# Mutating a helical minibinder against a diguanylate cyclase

The target, a diguanylate cyclase from Rhodospirillales (possibly one domain of it): MLFAEGPQAAGHLAQRAMERMRAEAVAPHPHNFTVWYAYCSGRYPDLTRAVDIIASNGLAFTEARCADLYHKFFAADDEIQAIQEIGVKLTEALAGVTGAVASAGSDVGNFGAALKVFQGQVDLSDTLDQLRGVIRAMTEQAQRVAVRNQFLQTQLSDSAQQLETMRRDLDTVRREAMTDALTDLANRKQFDQALREAAATAMEDGRPLCLLMIDIDFFKKFNDNHGHVVGDQVLKLVGRTLKDSVRGRDTAARFGGEEFAIIMPECTLDEALAFAEKTRATIANRRIVKRTSGAAIGNITLSVGVALYEPGESLGRFVQRADEALYMAKHEGRNQVRAHVDTEAAFV

The starting minibinder, 89 residues long: DIFKLFKKAQKVQKKFRKTLKSLGKELRKIFEDEDDGDDDDKKIVMKIFKIFVKTYKKMEKFLKKIKKIFVKMKKKIKDDDDDDDKKKK

Structure prediction before any mutation:
């Protein structure tokens, strides 16, 4: 049980959580409240450390950072709890079927016993009249089996419908936990998990792994000029383009508000740079027009930073190297791709 | 995968139902022929006995198949719960 405090203790934690969120200018919606309640409880040392690091570095608790905290520490618990609840409901849904199978088994056994009696009576009797009672009894036993089988049919049908409902509910929970609702790309949590898995695989097989960090150039200005509805359409366009461009083993993610990332397993630096440049060019050449006004809105460009995984480096460092390359792309003119290279390397 | 096992169970249950319907049709046919008065009683009784034996063997076969499918289902549910518990850790 995540939160087992009694009403008075919970009320005190809730008040402290509200005071902290007000002081840090955090919107007190349920996800943020969960994070700050848990922080104030002292029962989550890793969360406490993460929050304290943000605060001690003087960083703002933006909605993105708050969402990252919630997703890192609580979103997995929601999926696990949903899977456990589905397991319980599945077991309960099968209980009726189990009973129906046991009842049918009993009635089939009774039919078998009656068949042995019938066989013995055939040996002792030569007339149909003497055996009509046994034949009638066997027919009635077969009818009981038929009734049980119809009950089994009903139970199987009901359970099949319940299983389909559970499947849809699980898919919904997984989609909300793992995908960005606007772009249908992986969200930050799914990105973090995919990166850990890709790095572990790269360490095992020695194959190259690349990371792209992507930012939409001047997106805030674009939103200020054209409104958030048009901005959301641009985000969908970029997300669709990334999703359509990646291979099946790649992971395209929305990393932040206007930030995207791509994990490319089994991909050399040269291959990642070629992919990034093709994607940049595709977006740069796309005309964004309309809607009800029909007016041309202009073009959107991307800046991209690329890093090649150095086996044994921390994932934080790997992401930082890609982000540093992205920073260079943005500050050296935007609308370009930059690779992170070891600037400390000496050529003699 | 549990859905595939469930679909298998439904197919077996349908065959079970067809077997029981076939019993009814075969018995009716025998009694219609007996009303025509051509067969002696012992021949009729042996026909009925053969039909019951055939039906019993089919019922037992289908019941065993259904039980086996549900044993597999219960095992898969337990394995999935164990895997979810491992993810917590």
């Amino acid at each position: 049980m995540l939160f087992a405090e009694g009403p008075q203790a919970a009320g005190h934690l809730a008040q402290r959580a509200m005071e902290r969120m007000r002081a840090e200018a955090v919107a007190p919606h349920p996800h943020n409240f969960t994070v700050w309640y848990a922080y104030c409880s002292g029962r989550y040392p890793d969360l406490t450390r993460a929050v304290d690091i943000i605060a001690s570095n003087g960083l703002a608790f933006t909605e993105a950072r708050c969402a990252d905290l919630y997703h890192k520490f609580f979103a997995a618990d929601d999926e696990i709890q949903a899977i456990q609840e589905i397991g319980v409901k599945l077991t309960e849904a099968l209980a009726g079927v189990t009973g129906a199978v046991a009842s049918a088994g009993s009635d089939v056994g009774n039919f078998g016993a009656a068949l042995k009696v019938f066989q013995g009576q055939v040996d002792l009797s030569d007339t149909l009249d003497q055996l009509r009672g046994v034949i009638r009894a066997m027919t009635e036993q077969a009818q009981r089996v038929a009734v049980r089988n119809q009950f089994l049919q009903t139970q199987l049908s009901d359970s099949a419908q319940q299983l389909e409902t559970m499947r849809r509910d699980l898919d919904t929970v997984r989609r909300e936990a793992m995908t960005d609702a606007l772009t249908d790309l992986a969200n930050r949590k799914q990105f973090d998990q995919a990166l850990r898995e890709a790095a572990a695989t790269a360490m095992e097989d020695g194959r190259p792994l690349c990371l792209l960090m992507i930012d939409i150039d001047f997106f805030k200005k674009f939103n200020d000029n054209h409104g958030h509805v048009v901005g959301d359409q641009v985000l969908k366009l970029v997300g669709r383009t990334l999703k359509d461009s990646v291979r099946g083993r790649d992971t395209a993610a929305r990393f932040g508000g206007e930030e995207f990332a791509i994990i490319m397993p089994e991909c050399t630096l040269d291959e990642a740079l070629a992919f990034a440049e093709k994607t940049r060019a595709t977006i740069a050449n796309r005309r964004i027009v309309k809607r009800t006004s029909g007016a041309a809105i202009g073009n959107i460009t991307l800046s991209v930073g690329v890093a090649l995984y150095e086996p044994g480096e921390s994932l934080g460092r790997f992401v930082q190297r890609a982000d540093e390359a992205l920073y260079m792309a943005k500050h050296e003119g935007r609308n370009q791709v930059r690779a992170h290279v070891d600037t400390e390397a000496a050529f003699v | 995968d549990i859905f595939k096992l469930f679909k298998k169970a439904q197919k077996v249950q349908k065959k079970f139902r067809k077997t029981l319907k076939s019993l009814g049709k075969e018995l009716r046919k025998i009694f219609e022929d007996e009303d025509d008065g051509d067969d002696d009683d012992k021949k009729i009784v042996m026909k009925i006995f053969k039909i019951f034996v055939k039906t019993y063997k089919k019922m037992e076969k289908f019941l065993k198949k259904i039980k086996k499918i549900f044993v597999k289902m219960k095992k898969k549910i337990k394995d999935d719960d164990d895997d979810d518990d491992k993810k917590k850790k």

The site is a largely helical stretch of the target, running roughly from Ile83 to Arg167. Hydrophobic side chains such as Val108, Phe111, Leu115, Phe118 and Ile135 line it, with polar and charged ones alongside. The binder lays two helices against this surface.

All structures here are computed, as is every verdict on whether a change strengthens, weakens or maintains binding; nothing is measured. Each design is built from, and compared with, the best so far, called the incumbent. Mutations are always in the binder, and the residues they touch belong to the target.

## Design 1

The mutations are Gln13Met and Asp84Leu. Gln13, on the first helix, hydrogen-bonds to the backbone of target Asn149 and lies against Leu152, Gln153 and Leu156. Asp84, on the second, only grazes target Ile83.

Predicted affinity decreases sharply, and no reliable binding mode emerges. Methionine lacks the amide that suits these partly polar surroundings, a possible cause, though the two mutations cannot be separated.

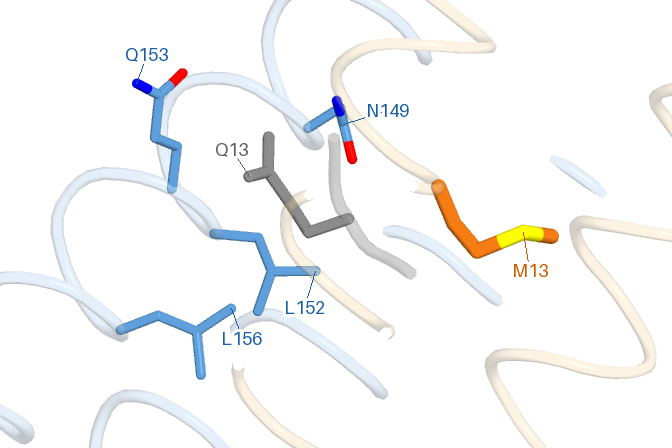
Gln13Met, overlaid on the earlier pose near target Asn149, Leu152, Gln153 and Leu156, with the old side chain gray, the new one orange and target residues blue. Dashes in these pictures mark polar contacts in a single prediction; the description keeps to bonds found in a majority of the models.

## Design 2

This design combines Gln13Phe, Ile44Met, Phe70Leu and Ile77Val. Gln13 has its bond to target Asn149, and Ile44 brushes Leu128. Phe70 rests on target Leu94, Val97, Val101 and Leu156, and Ile77 on Leu90 and Leu94.

It is a much poorer predicted binder, with an uncertain placement. Losing the amide at 13 while shrinking two hydrophobic side chains may weaken several parts of the interface at once.

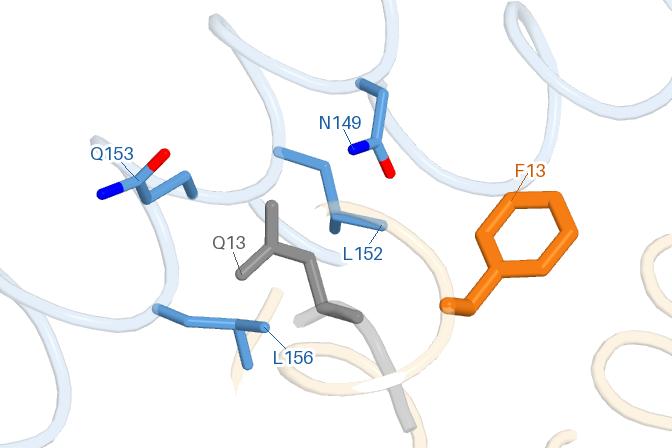
Gln13Phe, overlaid on the earlier pose beside target Asn149, Leu152, Gln153 and Leu156.

## Design 3

Leu63Lys and Ile66Glu put charges on the second helix. Leu63 sits against target Ala104, Gly105 and Val108, while Ile66 meets Val101.

The pair is predicted to be harmful. Lys63 keeps Ala104 and Val108 but leaves Gly105, and Glu66 stays on Val101. Binder Gln13 also loses packing and trades its bond to the Asn149 backbone for another to the same residue. This nonpolar patch probably offers the charges little in return for their lost water.

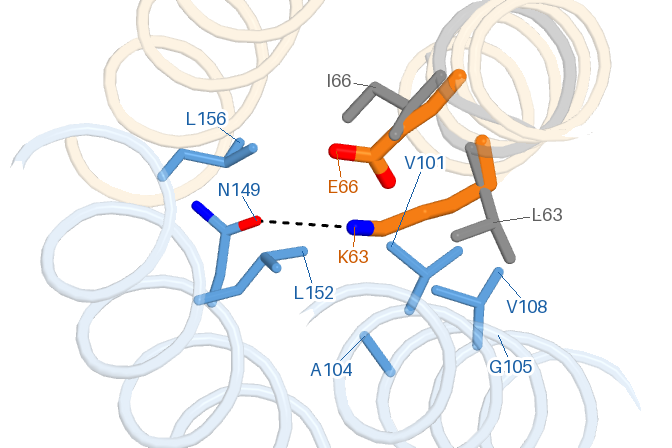
Leu63Lys and Ile66Glu near target Val101, Ala104, Gly105 and Val108.

## Design 4

Phe3Tyr is paired with Val45Ile. Phe3 lies on target Leu163 and Arg167; Val45 nestles among Phe118, Val122, Leu128 and Leu131.

Predicted affinity is lower. Tyr3 makes no lasting contact, and Ile45 retains only Val122 and Leu131. Binder Gln13 loses target Asn149, and binder Phe52 gains Leu115 but leaves Ile135. The added bulk may disturb how the helices sit.

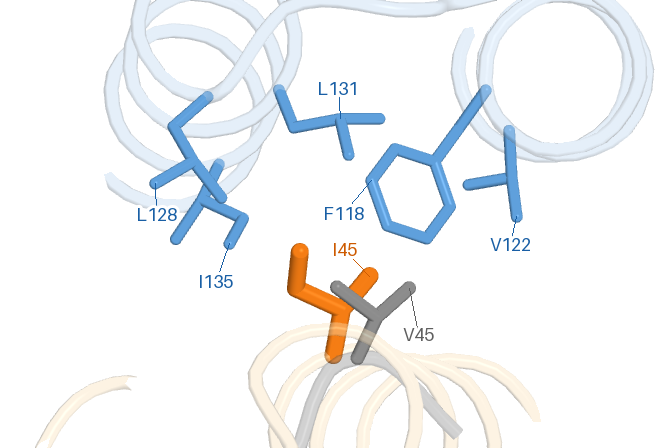
Val45Ile among target Phe118, Val122, Leu128, Leu131 and Ile135.

## Design 5

Asp84Phe and Lys89Leu alter the binder's C-terminal end. Asp84 scarcely reaches target Ile83, and Lys89, in the tail, has no consistent partner.

Predicted affinity increases, making this the incumbent. Phe84 packs against Ile83, while Leu89 remains unengaged. A ring plausibly suits isoleucine better than a carboxylate does, although neither mutation is tested alone.

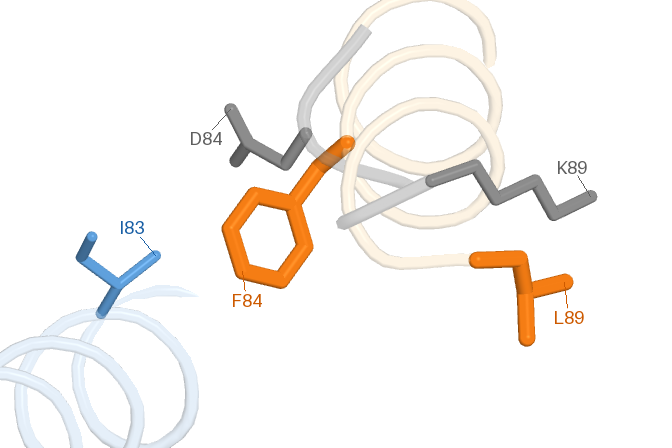
Asp84Phe and Lys89Leu, shown with target Ile83.

## Design 6

Phe16Leu and Leu27Ala both shorten side chains on the first helix. Phe16 covers target Val145 and Asn149, and Leu27 lightly touches Thr139.

The result is a far poorer predicted binder that cannot be placed reliably. Leucine may not fill the ring's space, and alanine removes further hydrophobic surface.

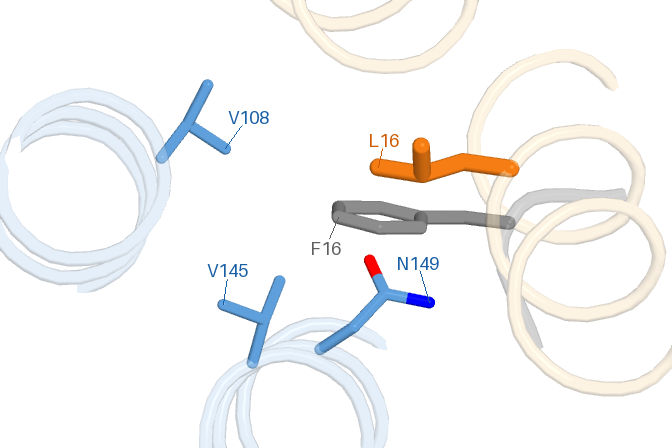
Phe16Leu beside target Val108, Val145 and Asn149.

## Design 7

The second helix receives Ile48Leu, Tyr56Phe, Glu60Gln and Lys74Asn. Ile48 contacts target Phe118 and Ile135; Tyr56 spans Val108, Phe111, Gly112 and Leu115. Glu60 leans on target Val108, and Lys74 skims Leu94 and Thr98.

Together they are predicted to be very harmful. Phe56 keeps the tyrosine's partners, but Leu48 and binder Phe52 both lose target Phe118. Gln60 only grazes Val108, and Asn74 only Leu94. Looser packing around Phe118 may contribute, but these modest changes do not fully explain so large a drop.

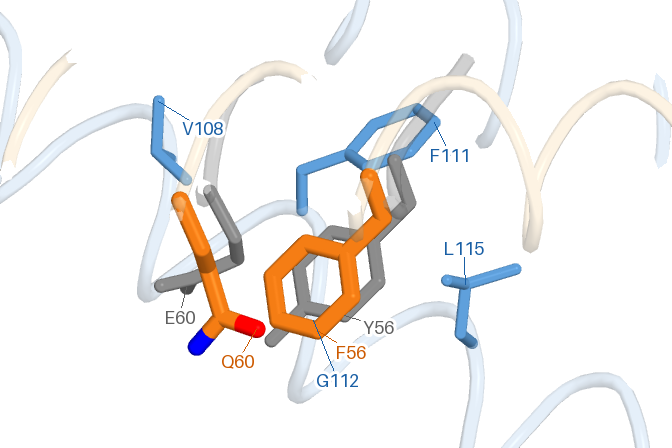
Tyr56Phe and Glu60Gln near target Val108, Phe111, Gly112 and Leu115.

## Design 8

Gln13Leu accompanies Phe70Lys. Gln13 bonds to the target's Asn149 backbone and touches Leu152 and Gln153. Phe70 lies over target Leu94, Val97, Thr98, Val101 and Leu156.

Predicted affinity falls steeply, and the pose is unresolved. Either the lost amide or a charge on a hydrophobic patch could be responsible, though a nonpolar residue at 13 is also common to designs 1 and 2.

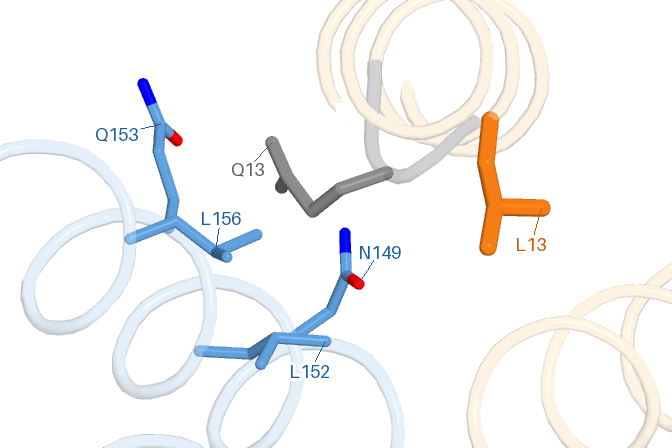
Gln13Leu, overlaid on the earlier pose near target Asn149, Leu152, Gln153 and Leu156.

## Design 9

Here the mutations are Phe16Ala and Phe49Tyr. Phe16 rests on target Val145 and Asn149, and Phe49 on Leu115, Phe118 and Gln119.

Predicted affinity is much lower, with no dependable pose. As in design 6, removing the ring at 16 may leave a gap, but the new hydroxyl at 49 could also interfere.

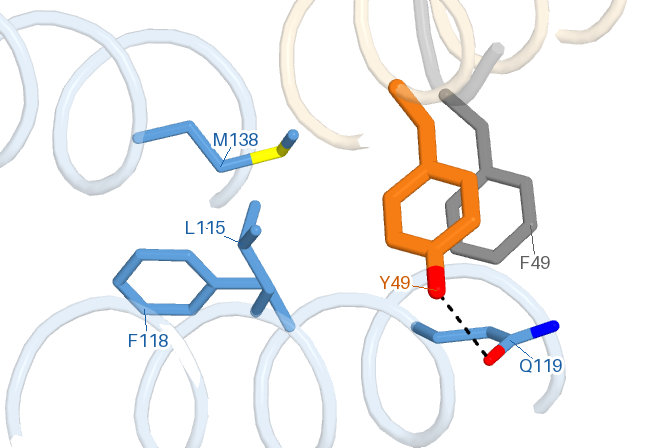
Phe49Tyr beside target Leu115, Phe118, Gln119 and Met138.

## Design 10

This design carries Phe6Ile, Glu34Ile, Val53Ser and Phe70Lys. Phe6 meets target Leu156, Ser159, Ala160 and Leu163, while Glu34 brushes Leu128 and Arg132. Val53 sits on target Leu115, and Phe70 on the patch around Val97 and Val101.

It is a better predicted binder and becomes the incumbent. Ile6 keeps the old partners except Leu156, Ile34 grazes Leu128, and Ser53 grazes Leu115. Lys70 touches only Thr98, and binder Lys74 settles on target Leu94. Binder Gln13 loses its bond to the Asn149 backbone, so that bond appears dispensable.

The contacts do not explain the gain. Since lysine at 70 is tolerated here, Gln13Leu becomes the likelier cause of the drop in design 8.

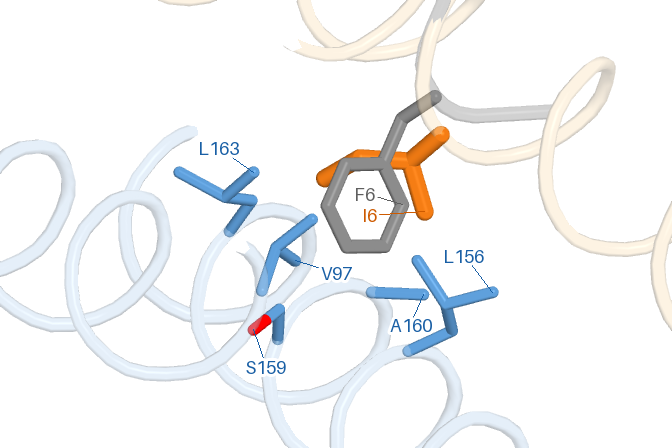
Phe6Ile near target Val97, Leu156, Ser159, Ala160 and Leu163.

## Design 11

Asp41Leu is combined with Phe52Glu. Asp41 touches target Thr127 and Leu128 and hydrogen-bonds to the latter's backbone. Phe52 sits among target Phe111, Phe118, Ile135 and Met138.

A large decrease in predicted affinity follows, and no credible pose remains. Burying a carboxylate in that hydrophobic cluster is probably costly, and leucine at 41 cannot make the aspartate's hydrogen bond.

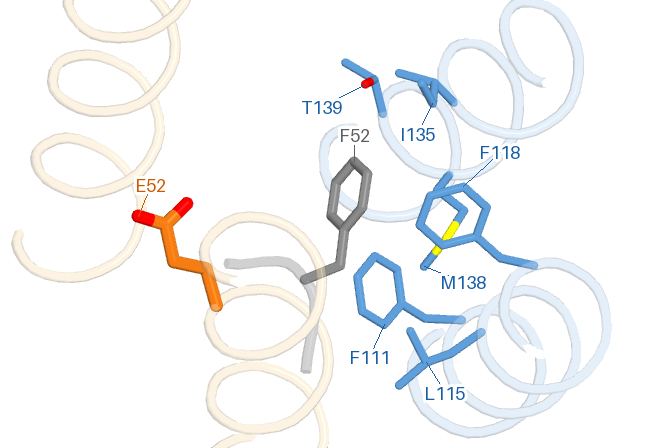
Phe52Glu, overlaid on the earlier pose among target Phe111, Leu115, Phe118, Ile135 and Met138.

## Design 12

The mutations are Phe31Asp and Met59Val. Phe31 makes only glancing contact with target Ile135, while Met59 reaches Val108, Phe111 and Val145.

The pair is predicted to be helpful and is carried forward. Asp31 forms salt bridges with target Arg132 and Arg136, and Val59 keeps Val108 and Phe111. The pose shifts: binder Ile6 exchanges target Ser159 and Leu163 for Val97 and Leu156, and binder Gln13 gains Ala104. Charge pairing may help, as may a closer fit around the smaller valine.

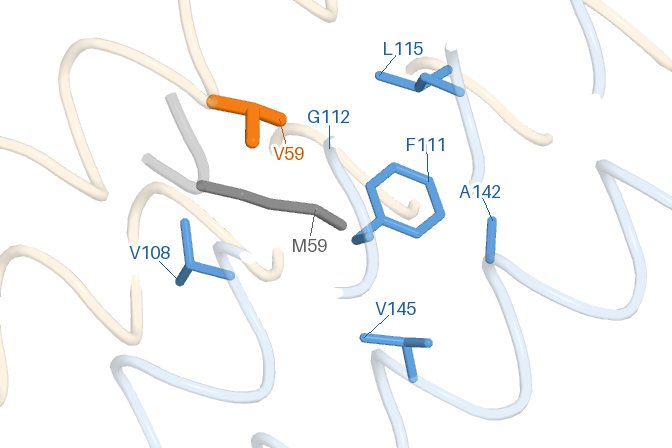
Met59Val near target Val108, Phe111, Leu115 and Val145.

## Design 13

Ile6Tyr, Phe16Trp, Thr55Met and Met73Ile go in together. Ile6 contacts target Val97, Leu156 and Ala160, and Phe16 now lies among Asp107, Val108, Phe111 and Val145. Thr55 touches target Leu115; Met73 touches Val97 and Val101.

This is a much poorer predicted binder, without a trustworthy pose. The larger side chains at 6, 16 and 55 may overcrowd the interface.

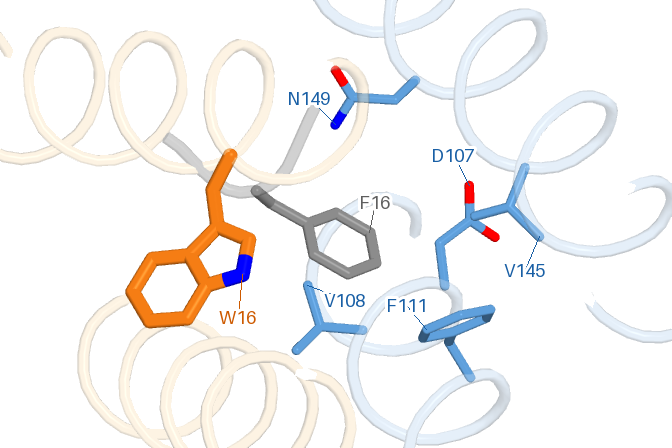
Phe16Trp, overlaid on the earlier pose among target Asp107, Val108, Phe111, Val145 and Asn149.

## Design 14

Ile2Met comes with Ile66Val. Ile2 just reaches target Leu94, and Ile66 lies against Gly105.

Predicted affinity decreases. Met2 packs more fully on Leu94 and Val66 still meets Gly105, so the contacts give no clear reason. Valine may simply cover the exposed glycine less well.

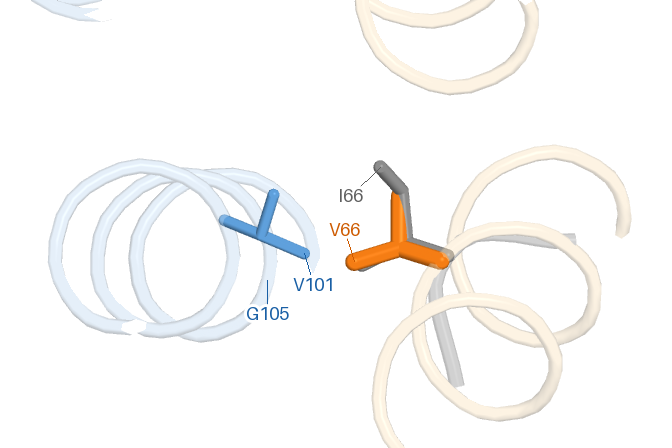
Ile66Val beside target Val101 and Gly105.

## Design 15

This design introduces Phe3Trp, Ile34Pro, Leu63Gln and Phe84Asn. Phe3 rests on target Leu163 and Glu164, and Ile34 on Leu128 and Arg132. Leu63 covers target Val108 and Gly109, and Phe84 covers Ile83.

The set is predicted to be strongly harmful. Trp3 adds Arg167, and Pro34 hydrogen-bonds to Arg132 through its backbone. However, Gln63 moves to Ala102 and Asn84 disengages. Binder Asp41 and Ile44 lose target Leu128, and binder Leu23 loses Met138. Lost hydrophobic packing is a likely cause, perhaps compounded by proline distorting the helix.

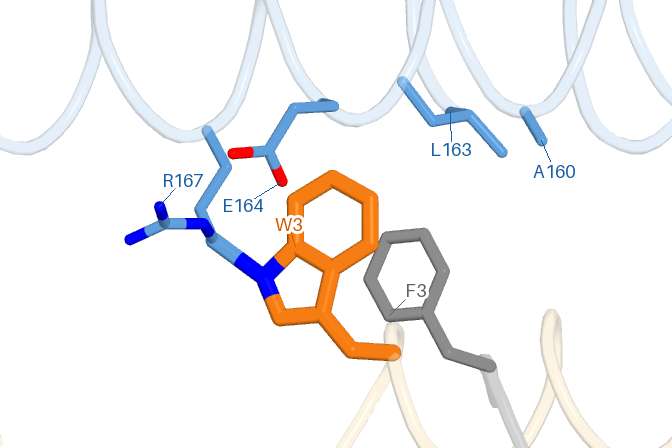
Phe3Trp near target Ala160, Leu163, Glu164 and Arg167.

## Design 16

The mutations are Gln10Leu, Asp31Leu, Phe49Ser and Thr55Val. Gln10 touches target Leu156, and Asp31 pairs with Arg132 and Arg136. Phe49 lies on target Gln119, Val122 and Asp123, and Thr55 on Leu115.

The combination is predicted to be harmless, with affinity about unchanged, and the incumbent stays. Leu10 adds Gln153, Leu31 packs against Arg132, Ile135 and Arg136, Ser49 hydrogen-bonds to Gln119, and Val55 keeps Leu115. Binder Tyr56 gains a hydrogen bond to target Lys116, and binder Leu27 gains Thr139, while binder Ile44 loses Leu128. New contacts may offset the lost salt bridges and ring, neither of which appears essential.

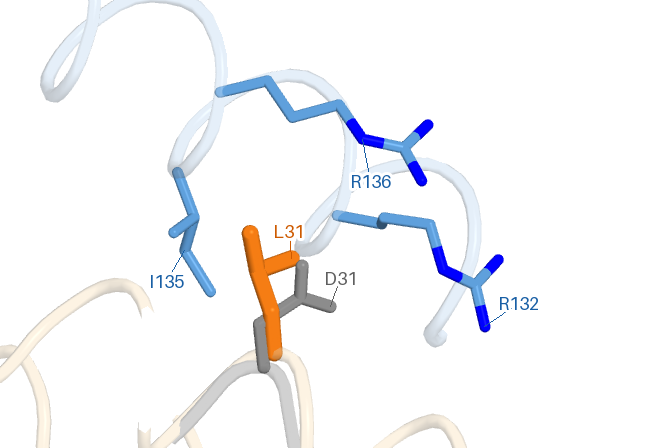
Asp31Leu beside target Arg132, Ile135 and Arg136.

## The resulting binder

The best overall is design 12: DIFKLIKKAQKVQKKFRKTLKSLGKELRKIDEDIDDGDDDDKKIVMKIFKIFSKTYKKVEKFLKKIKKIKVKMKKKIKDDDDDFDKKKL

It carries Asp84Phe and Lys89Leu from design 5; Phe6Ile, Glu34Ile, Val53Ser and Phe70Lys from design 10; and its own Phe31Asp and Met59Val. Its predicted affinity is much higher than that of the start, and its interface is modelled with confidence.

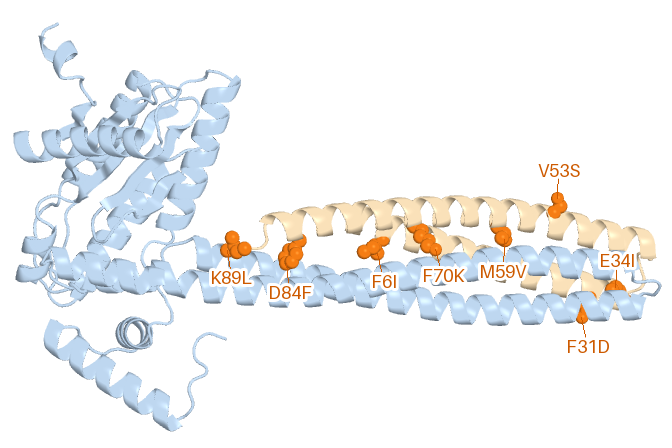
The final complex, with the target pale blue, the binder pale orange and side chains that differ from the start as orange spheres.

## What the target wants

The predictions favor a long hydrophobic seam, though every design changes several residues, so preferences at single positions are inferences. At its center, binder Phe16 meets target Val108, Phe111 and Val145, and binder Phe52 meets Leu115, Phe118 and Met138. Binder Tyr56 lies alongside, and aliphatic residues at 20, 23, 27, 45, 48, 59, 63 and 66 fill out the seam. Toward one end, the favored design has Phe3 on target Leu163, Ile6 on Leu156 and Phe84 on Ile83.

Polar side chains suit the margins. The predictions favor keeping binder Gln13 near target Gln153, where binder Arg17 also makes hydrogen bonds. Binder Asp31 and Asp35 pair with target Arg132, although leucine is accommodated at 31. Positions 49 and 70 can do without a ring when other mutations accompany the change.

The changes to avoid, on these predictions, are nonpolar replacements at 13, smaller or larger residues at 16, a charge at 52 and polar residues at 63. Enlarging Phe3, replacing Ile66 and putting proline at 34 also appear only in poorer predicted binders.